# A nanobody against an L,D-transpeptidase domain

The target is an L,D-transpeptidase (L,D-TPase) catalytic domain-containing protein from Micromonospora. The site lies mostly on loops and combines acidic residues (D58, E66, E128, E133) with small side chains and prolines (A57, G67, V68, P69, P174, A176), along with the basic R54 and R169.

Target sequence: MKPTKAAQLTSLPAGTAQVVIVTGEGWRTTHATLETYDRAGDHWRPALPPLPARIGADGFSDRHVEGVPTTPTGVYAIGPTVYGIAADPGVRHPYHRVAVGDWWNAEPDSPHYNSFQRSAEPLGGQSEALWREDPAYTHFAVITYNMPPTVPVPVAHAGSGIFLHQFSRTEGNPTAGCVSLSHEHLVAVLTWLDPEAAPHIVLSPAERLDRY

Starting nanobody: QVQLVESGGGLVQAGGSLRLSCAASGRTSSINTMGWFRQAPGKEREFVAAIMFSVDKAYYADSVKGRFTISRDNAKNTVYLQMNSLKPEDTAVYYCAALTSKRPSFFFETKYSYWGQGTQVTVSS

Predicted complex (target, then binder):
């Protein structure tokens, strides 16, 4: 029996009982596999079957910056809120139904950089009007790259808006840096996630997974 | 206001080549990305290729990678799509589009602010 990818991880916070692992072959792939694990005593047990995923159009990066379509490597939290244009699919996290005026701030000079913000007026920089991202933001979870708790304050220009969301096309396509799944697979993952399990996600080329 | 005009479409036999052009005019200084989408009858419009000006980098749909090349004129505001090894499934109306945001969201058709009228490409078997 071959060891799971989760069995080699050493960097997860001690209280984590769910982990998502997203890996691809090499740094420049736009195709990845998403795997889910529950903690079972002192080991990890696969939860869902491995799922095909899409990642940034330039693959993975350990030096991600704003405006470059790479998926940042590392270990991040998921949550605390799940969002979506559509109604709650049955998630265990608090769910926010996206409405007109709901933004993700992507202005590096803003005190709100890389966070949810309501505004009647357009935000600066590359801020996202969340209600306009159909179908990609039908439902989505936040991967905490460049935001709390991963860092105490977002670093300006280091990148923003890294989500787990739905394919924008039936067959899937590369993302701007987010991780995407088919609708059905995304709902399965989001409804499996439990905030009481302190879920984390590991993003890495398969060859560098030993770092985490 | 930006206007986009495609040219270069037509009829070609399978295995052949075509080169599409898209000229942008008007207030073009804010354009960061120009790209191509295509729509076959009865199908959703799909991404083909884009070039991001801010990083001078081209991106392709998997279905055309290795066969199509997007490029731009050094004088700017015109992009080209060189289509080689054409197949009947490449038959579609090809649309040029322009994206003003520096966000790398070029795969998302809804992010594009300006669209051309389209040019027909027909690949006979």
């Amino acid at each position: 029996m071959k060891p799971t990818k989760a069995a080699q991880l050493t960097s997860l916070p001690a209280g984590t009982a769910q982990v998502v692992i997203v890996t691809g072959e090499g740094w420049r792939t736009t195709h990845a596999t998403l795997e889910t694990y529950d903690r079972a005593g002192d080991h990890w047990r696969p939860a869902l079957p491995p799922l095909p995923a899409r990642i940034g159009a330039d693959g993975f990066s350990d030096r991600h910056v704003e405006g470059v379509p790479t998926t940042p490597t590392g270990v991040y939290a998921i949550g605390p809120t799940v969002y979506g244009i559509a109604a709650d699919p049955g998630v265990r996290h608090p769910y926010h139904r996206v409405a007109v005026g709901d933004w993700w701030n992507a202005e590096p000079d803003s005190p709100h950089y890389n966070s949810f913000q309501r505004s009647a007026e357009p935000l600066g920089g590359q801020s996202e009007a969340l209600w306009r991202e159909d179908p990609a933001y039908t439902h989505f979870a936040v991967i905490t790259y460049n935001m709390p708790p991963t860092v105490p304050v977002p670093v300006a220009h280091a990148g923003s808006g890294i989500f787990l969301h739905q394919f924008s096309r039936t067959e899937g396509n590369p993302t701007a840096g987010c991780v995407s799944l088919s609708h059905e697979h995304l709902v399965a993952v989001l409804t499996w996630l439990d905030p009481e399990a302190a879920p984390h996600i590991v993003l890495s080329p398969a060859e560098r997974l030993d770092r985490y | 206001q930006v206007q986009l005009v495609e040219s270069g479409g037509g009829l070609v036999q399978a295995g052949g080549s075509l080169r599409l052009s898209c000229a942008a005019s008007g207030r073009t200084s804010s354009i960061n990305t120009m790209g191509w989408f295509r729509q076959a009858p009865g199908k959703e419009r799909e991404f083909v290729a884009a070039i991001m000006f801010s990083v001078d980098k081209a991106y392709y749909a998997d279905s055309v990678k290795g066969r199509f090349t997007i490029s731009r004129d050094n004088a700017k505001n015109t992009v080209y799509l060189q289509m080689n090894s054409l197949k009947p499934e490449d038959t579609a109306v090809y649309y040029c589009a322009a994206l003003t945001s520096k966000r790398p969201s070029f795969f998302f058709e809804t992010k594009y602010s300006y669209w051309g009228q389209g040019t027909q490409v027909t690949v006979s078997s």

All structures and outcomes here were predicted by computer, and none was measured. Numbering runs sequentially along each chain and follows no antibody scheme. Each round altered the parent sequence, meaning the best nanobody so far. Substituted positions always belong to the nanobody, and the partners they contact belong to the target.

## Round 1: Y59N + K102R + P104V

In CDR2, Y59 lay against the target's A57, D58 and P69 and hydrogen-bonded to D58. In CDR3, K102 grazed G67 and Q126, while P104 nestled against G67, V68, P69 and A176.

Computed binding fell sharply, and no reliable complex emerged. Losing the tyrosine's broad ring may have mattered, though the substitutions could not be judged separately.

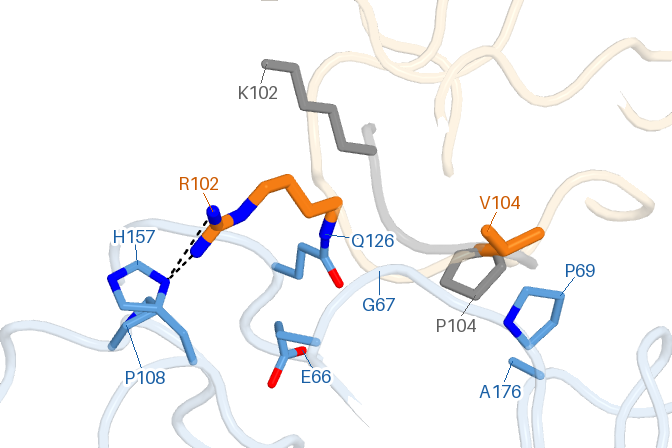
K102R and P104V near target G67, P69, Q126 and A176, with old side chains gray, new ones orange and target residues blue. Each close-up shows one of several predicted models, with close polar atoms joined by dashes; the text counts only contacts that most of the models share.

## Round 2: V55R + T100I

Neither V55 in CDR2 nor T100 in CDR3 had a lasting contact with the target.

Computed binding rose greatly, and this became the parent sequence. R55 formed a salt bridge with the target's D58, already paired with the nanobody's K57, while I100 found no steady partner. Arginine's reach and positive charge offer the likeliest explanation, although I100 may have helped by shaping its loop.

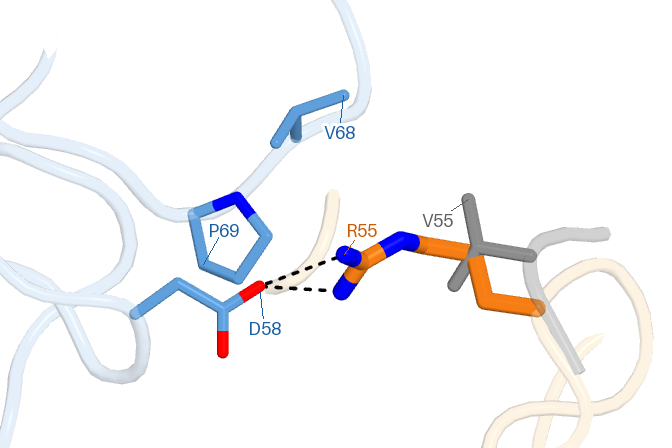
V55R beside target D58, V68 and P69.

## Round 3: K57Y + F107L

K57 in CDR2 was salt-bridged to the target's D58, and F107 in CDR3 rested on the target's A57, N173 and P174.

The pair sent computed binding far down, leaving the docking uncertain. Tyrosine cannot supply lysine's charge, and leucine lacks a flat ring, so either could have been responsible.

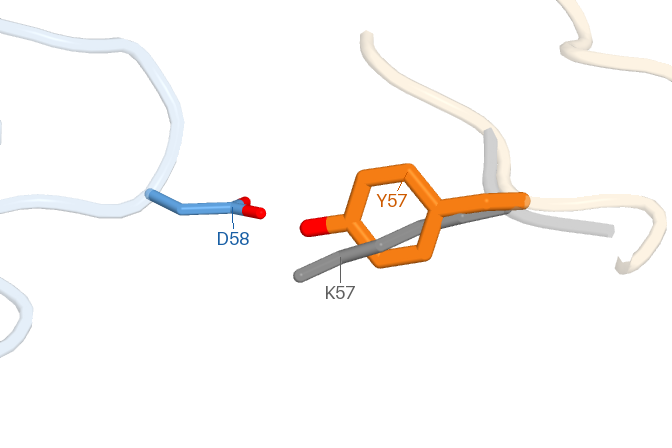
K57Y near target D58, with the variant overlaid on the parent's pose.

## Round 4: Y59E + F107Y

Both original rings touched the target's A57, with Y59 extending to D58 and P69, and F107 to N173 and P174.

A large drop in computed binding followed, without a dependable pose. Glutamate would put a negative charge beside the target's D58, a plausible source of repulsion. The effect of the added hydroxyl at 107 remained unknown.

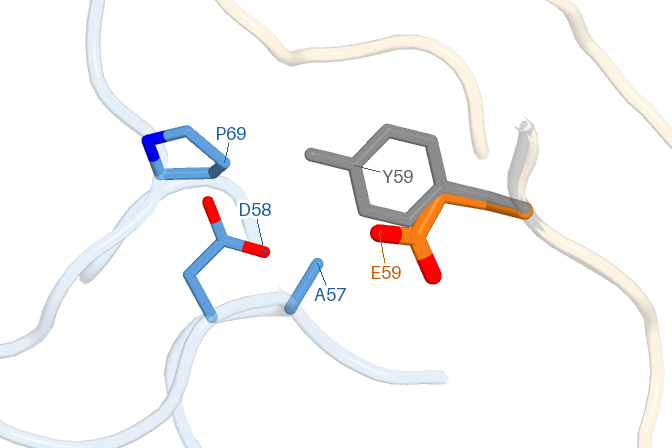
Y59E near target A57, D58 and P69, overlaid on the parent's pose.

## Round 5: Y59L + F107E

The same rings, on either side of the target's A57, were exchanged for a branched hydrocarbon and an acid.

Computed binding again went down steeply, and the nanobody could not be placed with confidence. Leucine cannot reproduce the hydrogen bond to D58, and glutamate probably suited the surface around P174 poorly.

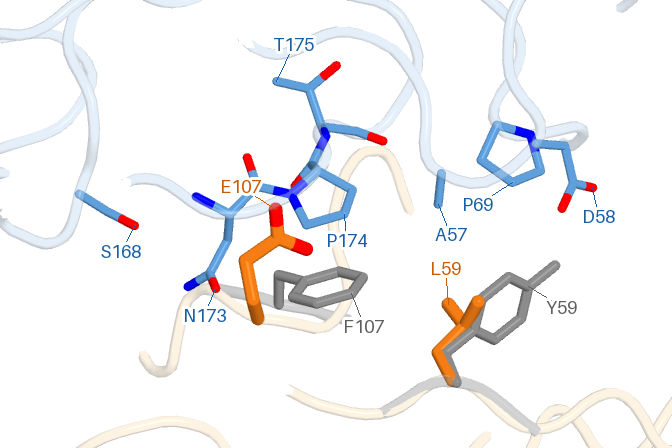
Y59L and F107E near target A57, D58, P69 and P174, overlaid on the parent's pose.

## Round 6: R103I + K111R

In CDR3, R103 formed salt bridges with the target's E66 and E128 and hydrogen bonds with Q126 and S160. K111 paired with E128 and E133.

Computed binding went down. R111 preserved the lysine's salt bridges, but I103 merely leaned on Q126. The lost polar network seems the likelier cost, even though the nanobody's F107 gained contact with T175 and A176.

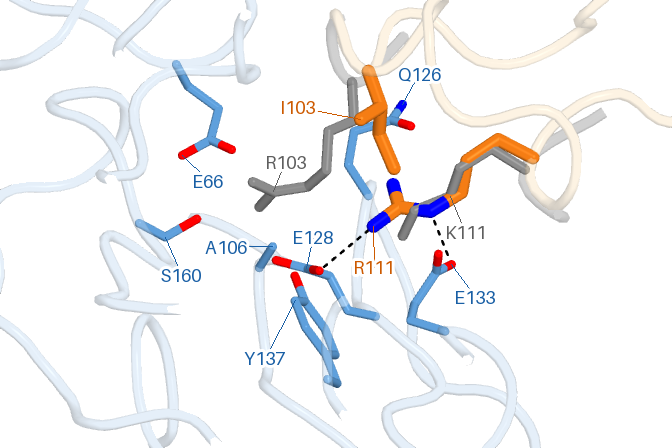
R103I and K111R among target E66, Q126, E128, E133 and S160.

## Round 7: K57Y + R103Y

Tyrosines replaced K57, the partner of the target's D58, and R103, the partner of E66 and E128.

The result was a steep decline in computed binding, with no credible docking. Removing positive charge from separate acidic patches at once may have been too costly.

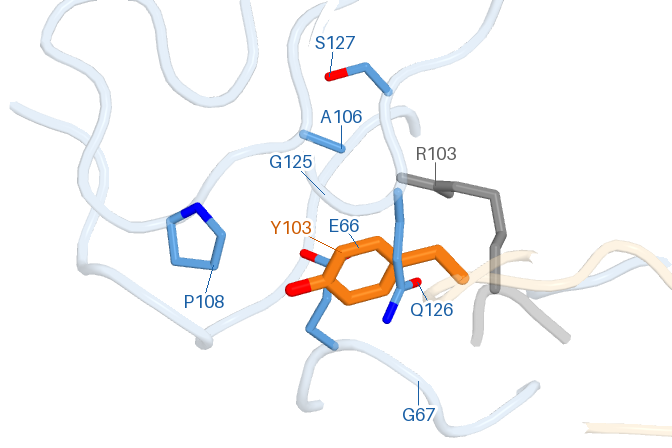
R103Y near target E66, G67 and Q126, overlaid on the parent's pose.

## Round 8: M52N + R103S + F107A

M52 in CDR2 only brushed the target's G67. R103 held its network around E66, Q126 and E128, and F107 covered the target's A57, N173 and P174.

Computed binding stayed about level, and the parent sequence was kept. N52 had no steady partner, S103 retained a backbone hydrogen bond to Q126, and A107 touched only N173. The nanobody's F108 gained packing against E133 and Y137, which may have compensated. The contacts do not fully explain this tolerance, but neither R103 nor F107 appeared indispensable.

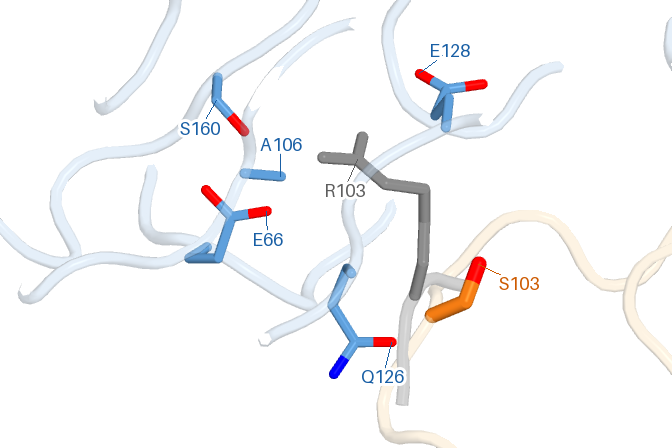
R103S near target E66, Q126, E128 and S160.

## Round 9: K102T + R103V

K102 now lay against the target's Q126, next to R103 and its salt bridges to E66 and E128.

Computed binding dropped heavily. T102 hydrogen-bonded to Q126, and V103 kept packing and a backbone hydrogen bond there, but the salt bridges vanished. Since serine had been tolerated in round 8, charge loss alone seems insufficient as an explanation; adjacent β-branched residues may also have strained the loop.

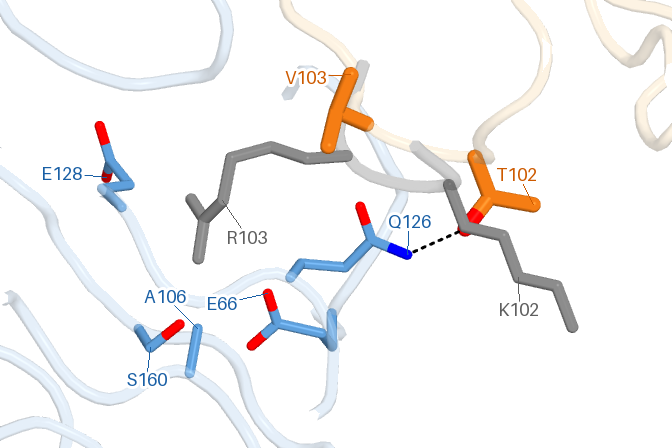
K102T and R103V near target E66, Q126 and E128.

## Round 10: R55Y + F107G

R55 supplied a salt bridge to the target's D58, while F107 lay across the target's A57, N173 and P174.

Computed binding was much lower, and no trustworthy pose remained. Tyrosine removed the charge introduced in round 2, and glycine may have loosened CDR3 in a way that alanine had not.

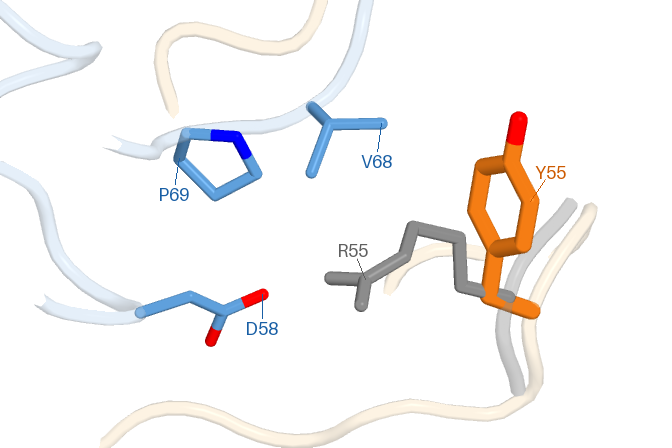
R55Y near target D58, V68 and P69, overlaid on the parent's pose.

## Round 11: M52Y + K111Y

M52 made only glancing contact with the target's G67, whereas K111 was salt-bridged to E128 and E133.

Down went computed binding, by a wide margin. Y52 hydrogen-bonded to the backbone of G67 and Y111 to E133, but the nanobody's R103 lost its salt bridge to E66 and hydrogen bonds to S160 and the Q126 backbone. The bulky rings may have disturbed the seating of CDR3.

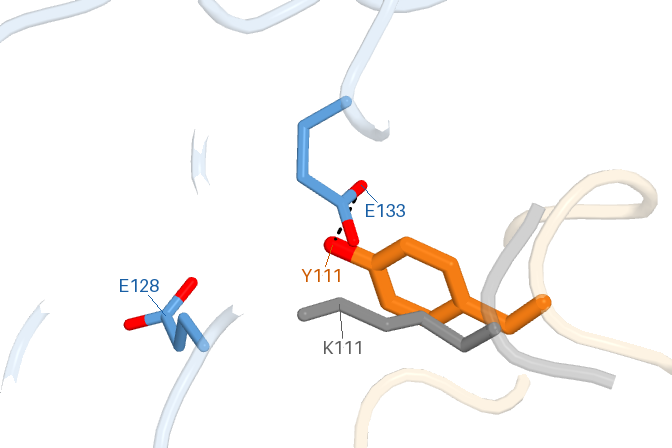
K111Y beside target E128 and E133.

## Round 12: S105L + K111A

S105 in CDR3 scarcely reached the target's A176, and K111 still paired with E128 and E133.

Computed binding went up, and both substitutions entered the parent sequence. L105 settled against E128, while A111 only skimmed E133. The nanobody's R103 gained a hydrogen bond to the backbone of S160 and lost one to that of Q126. Leucine may have helped by covering the hydrocarbon part of the glutamate, and the lysine's salt bridges were apparently expendable in this combination.

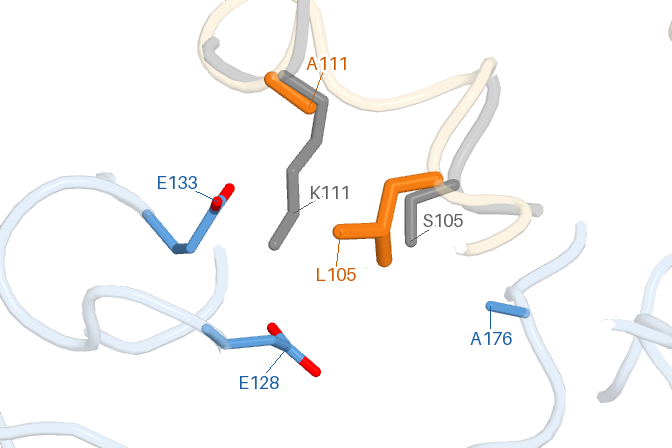
S105L and K111A near target E128, E133 and A176.

## Round 13: L105G + F108M

L105 rested on the target's E128, and F108, also in CDR3, on A136 and S168.

This brought a large fall in computed binding. G105 hardly touched A176, M108 shifted to E133, and the nanobody's R103 lost its bonds to E66 and S160. A new salt bridge from the nanobody's E109 to R169 did not make up for this. Smaller, more flexible residues probably supported the loop less well.

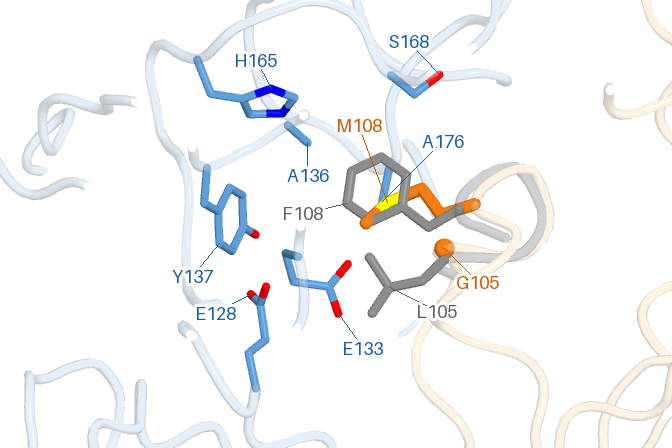
L105G and F108M near target E128, E133, A136 and S168.

## Round 14: P104A + L105I + F106I

Along CDR3, P104 touched the target's G67, P69 and A176, L105 met E128, and F106 lay on the target's A57.

Computed binding rose, making this the parent sequence. A104 fitted against G67, V68 and P69, I105 lightly touched E128 and A176, and I106 had no stable contact. Elsewhere, the nanobody's R55 reached V68, and its framework residue D62 formed a backbone hydrogen bond with G172. The substituted residues gained little contact themselves, so the benefit may have come from reseating the nanobody.

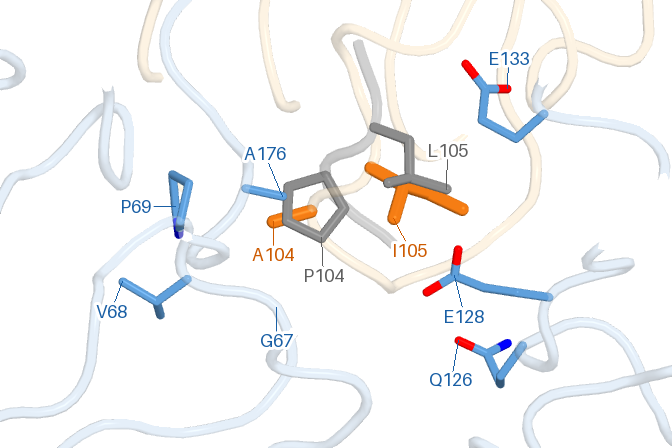
P104A and L105I near target G67, V68, P69, E128 and A176.

## Round 15: R103M + F107Y

R103 lay along the target's A106 and Q126, paired with E66 and E128, and bonded to the S160 backbone. F107 spanned the target's A57 and N173 to T175.

Computed binding sank far below the parent's, with no convincing pose. Methionine offers length without charge, and tyrosine's hydroxyl may have been hard to accommodate; their shares could not be separated.

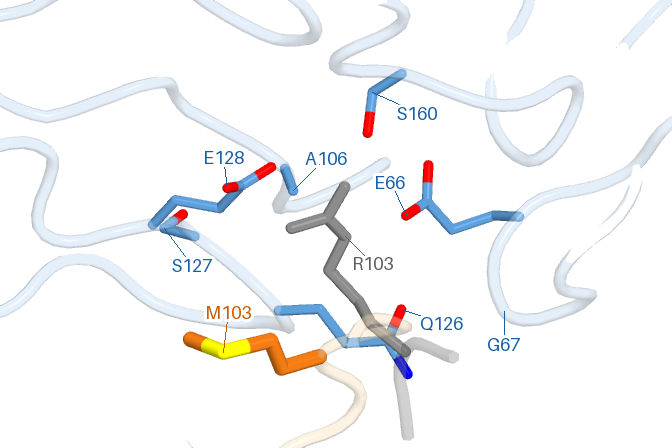
R103M near target E66, Q126, E128 and S160.

## Round 16: R55E + K57H + F108I

R55 and K57 both paired with the target's D58, and R55 also touched V68. F108 lay against E133, A136 and Y137.

The loss in computed binding was large, and the docking became unreliable. An acid and a mostly neutral histidine would turn attraction to D58 into repulsion, though losing the ring at 108 may have contributed.

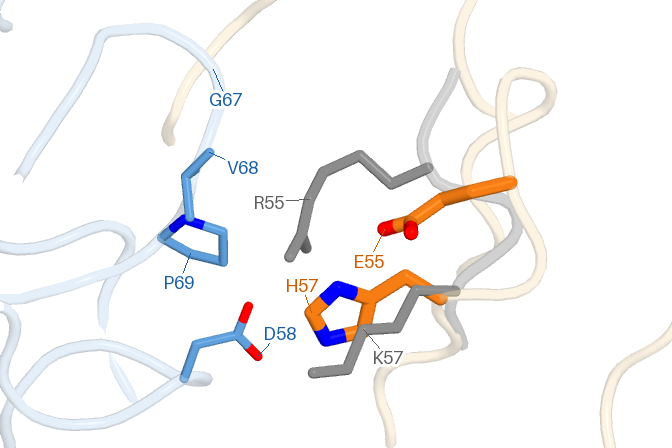
R55E and K57H near target D58 and V68, overlaid on the parent's pose.

## Round 17: R103H + E109Q

R103 bridged the target's E66 and E128, whereas E109 in CDR3 had no persistent partner.

Computed binding went down markedly. H103 retained only packing on Q126, Q109 made no steady contact, and the nanobody's D62 parted from G172. Histidine probably lacked the reach and charge to maintain this arrangement.

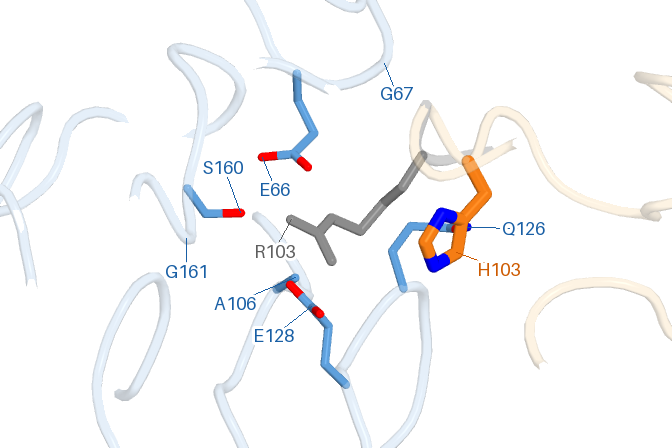
R103H near target E66, Q126, E128 and S160.

## What the predictions favor

The best design came from round 14 and carried V55R + T100I + P104A + S105I + F106I + K111A relative to the start. Its computed binding was far higher, and its interface was confidently predicted.

Final nanobody: QVQLVESGGGLVQAGGSLRLSCAASGRTSSINTMGWFRQAPGKEREFVAAIMFSRDKAYYADSVKGRFTISRDNAKNTVYLQMNSLKPEDTAVYYCAALISKRAIIFFETAYSYWGQGTQVTVSS

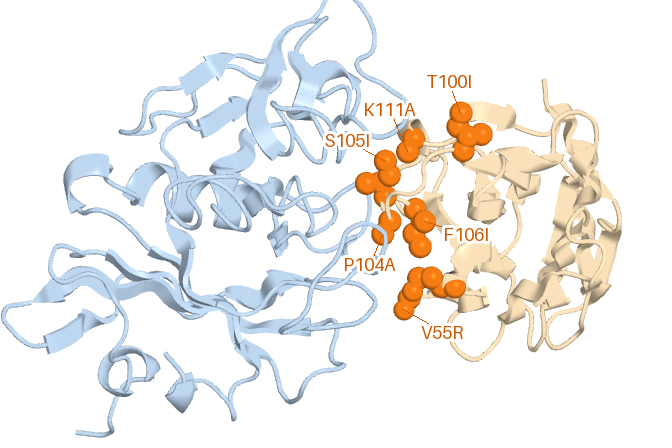
The final complex, with the target pale blue, the nanobody pale orange and side chains that differ from the start as orange spheres.

In CDR2, the predictions favor positive side chains at 55 and 57 facing the target's D58, and tyrosine at 59 to hydrogen-bond to it while covering the target's A57 and P69. Every variant that replaced R55, K57 or Y59 lost a reliable pose, although all carried other substitutions too.

In CDR3, they favor arginine at 103 between the target's E66 and E128, a compact alanine at 104 against G67 to P69, and leucine or isoleucine at 105. Phenylalanines suit 107, over N173 to T175, and 108, against E133, A136 and Y137. R103 and F107 remain preferences, since one variant with small residues at both held level. Position 106 needed no ring, and 111 no charge. In the framework, acidic E44 and D62 complement the target's R169 and R54.

The predictions argue against acids near the target's D58, glycine at nanobody positions 105 or 107, and tyrosines at 52 and 111 together. New contacts seem worthwhile only when the rest of the interface stays well seated.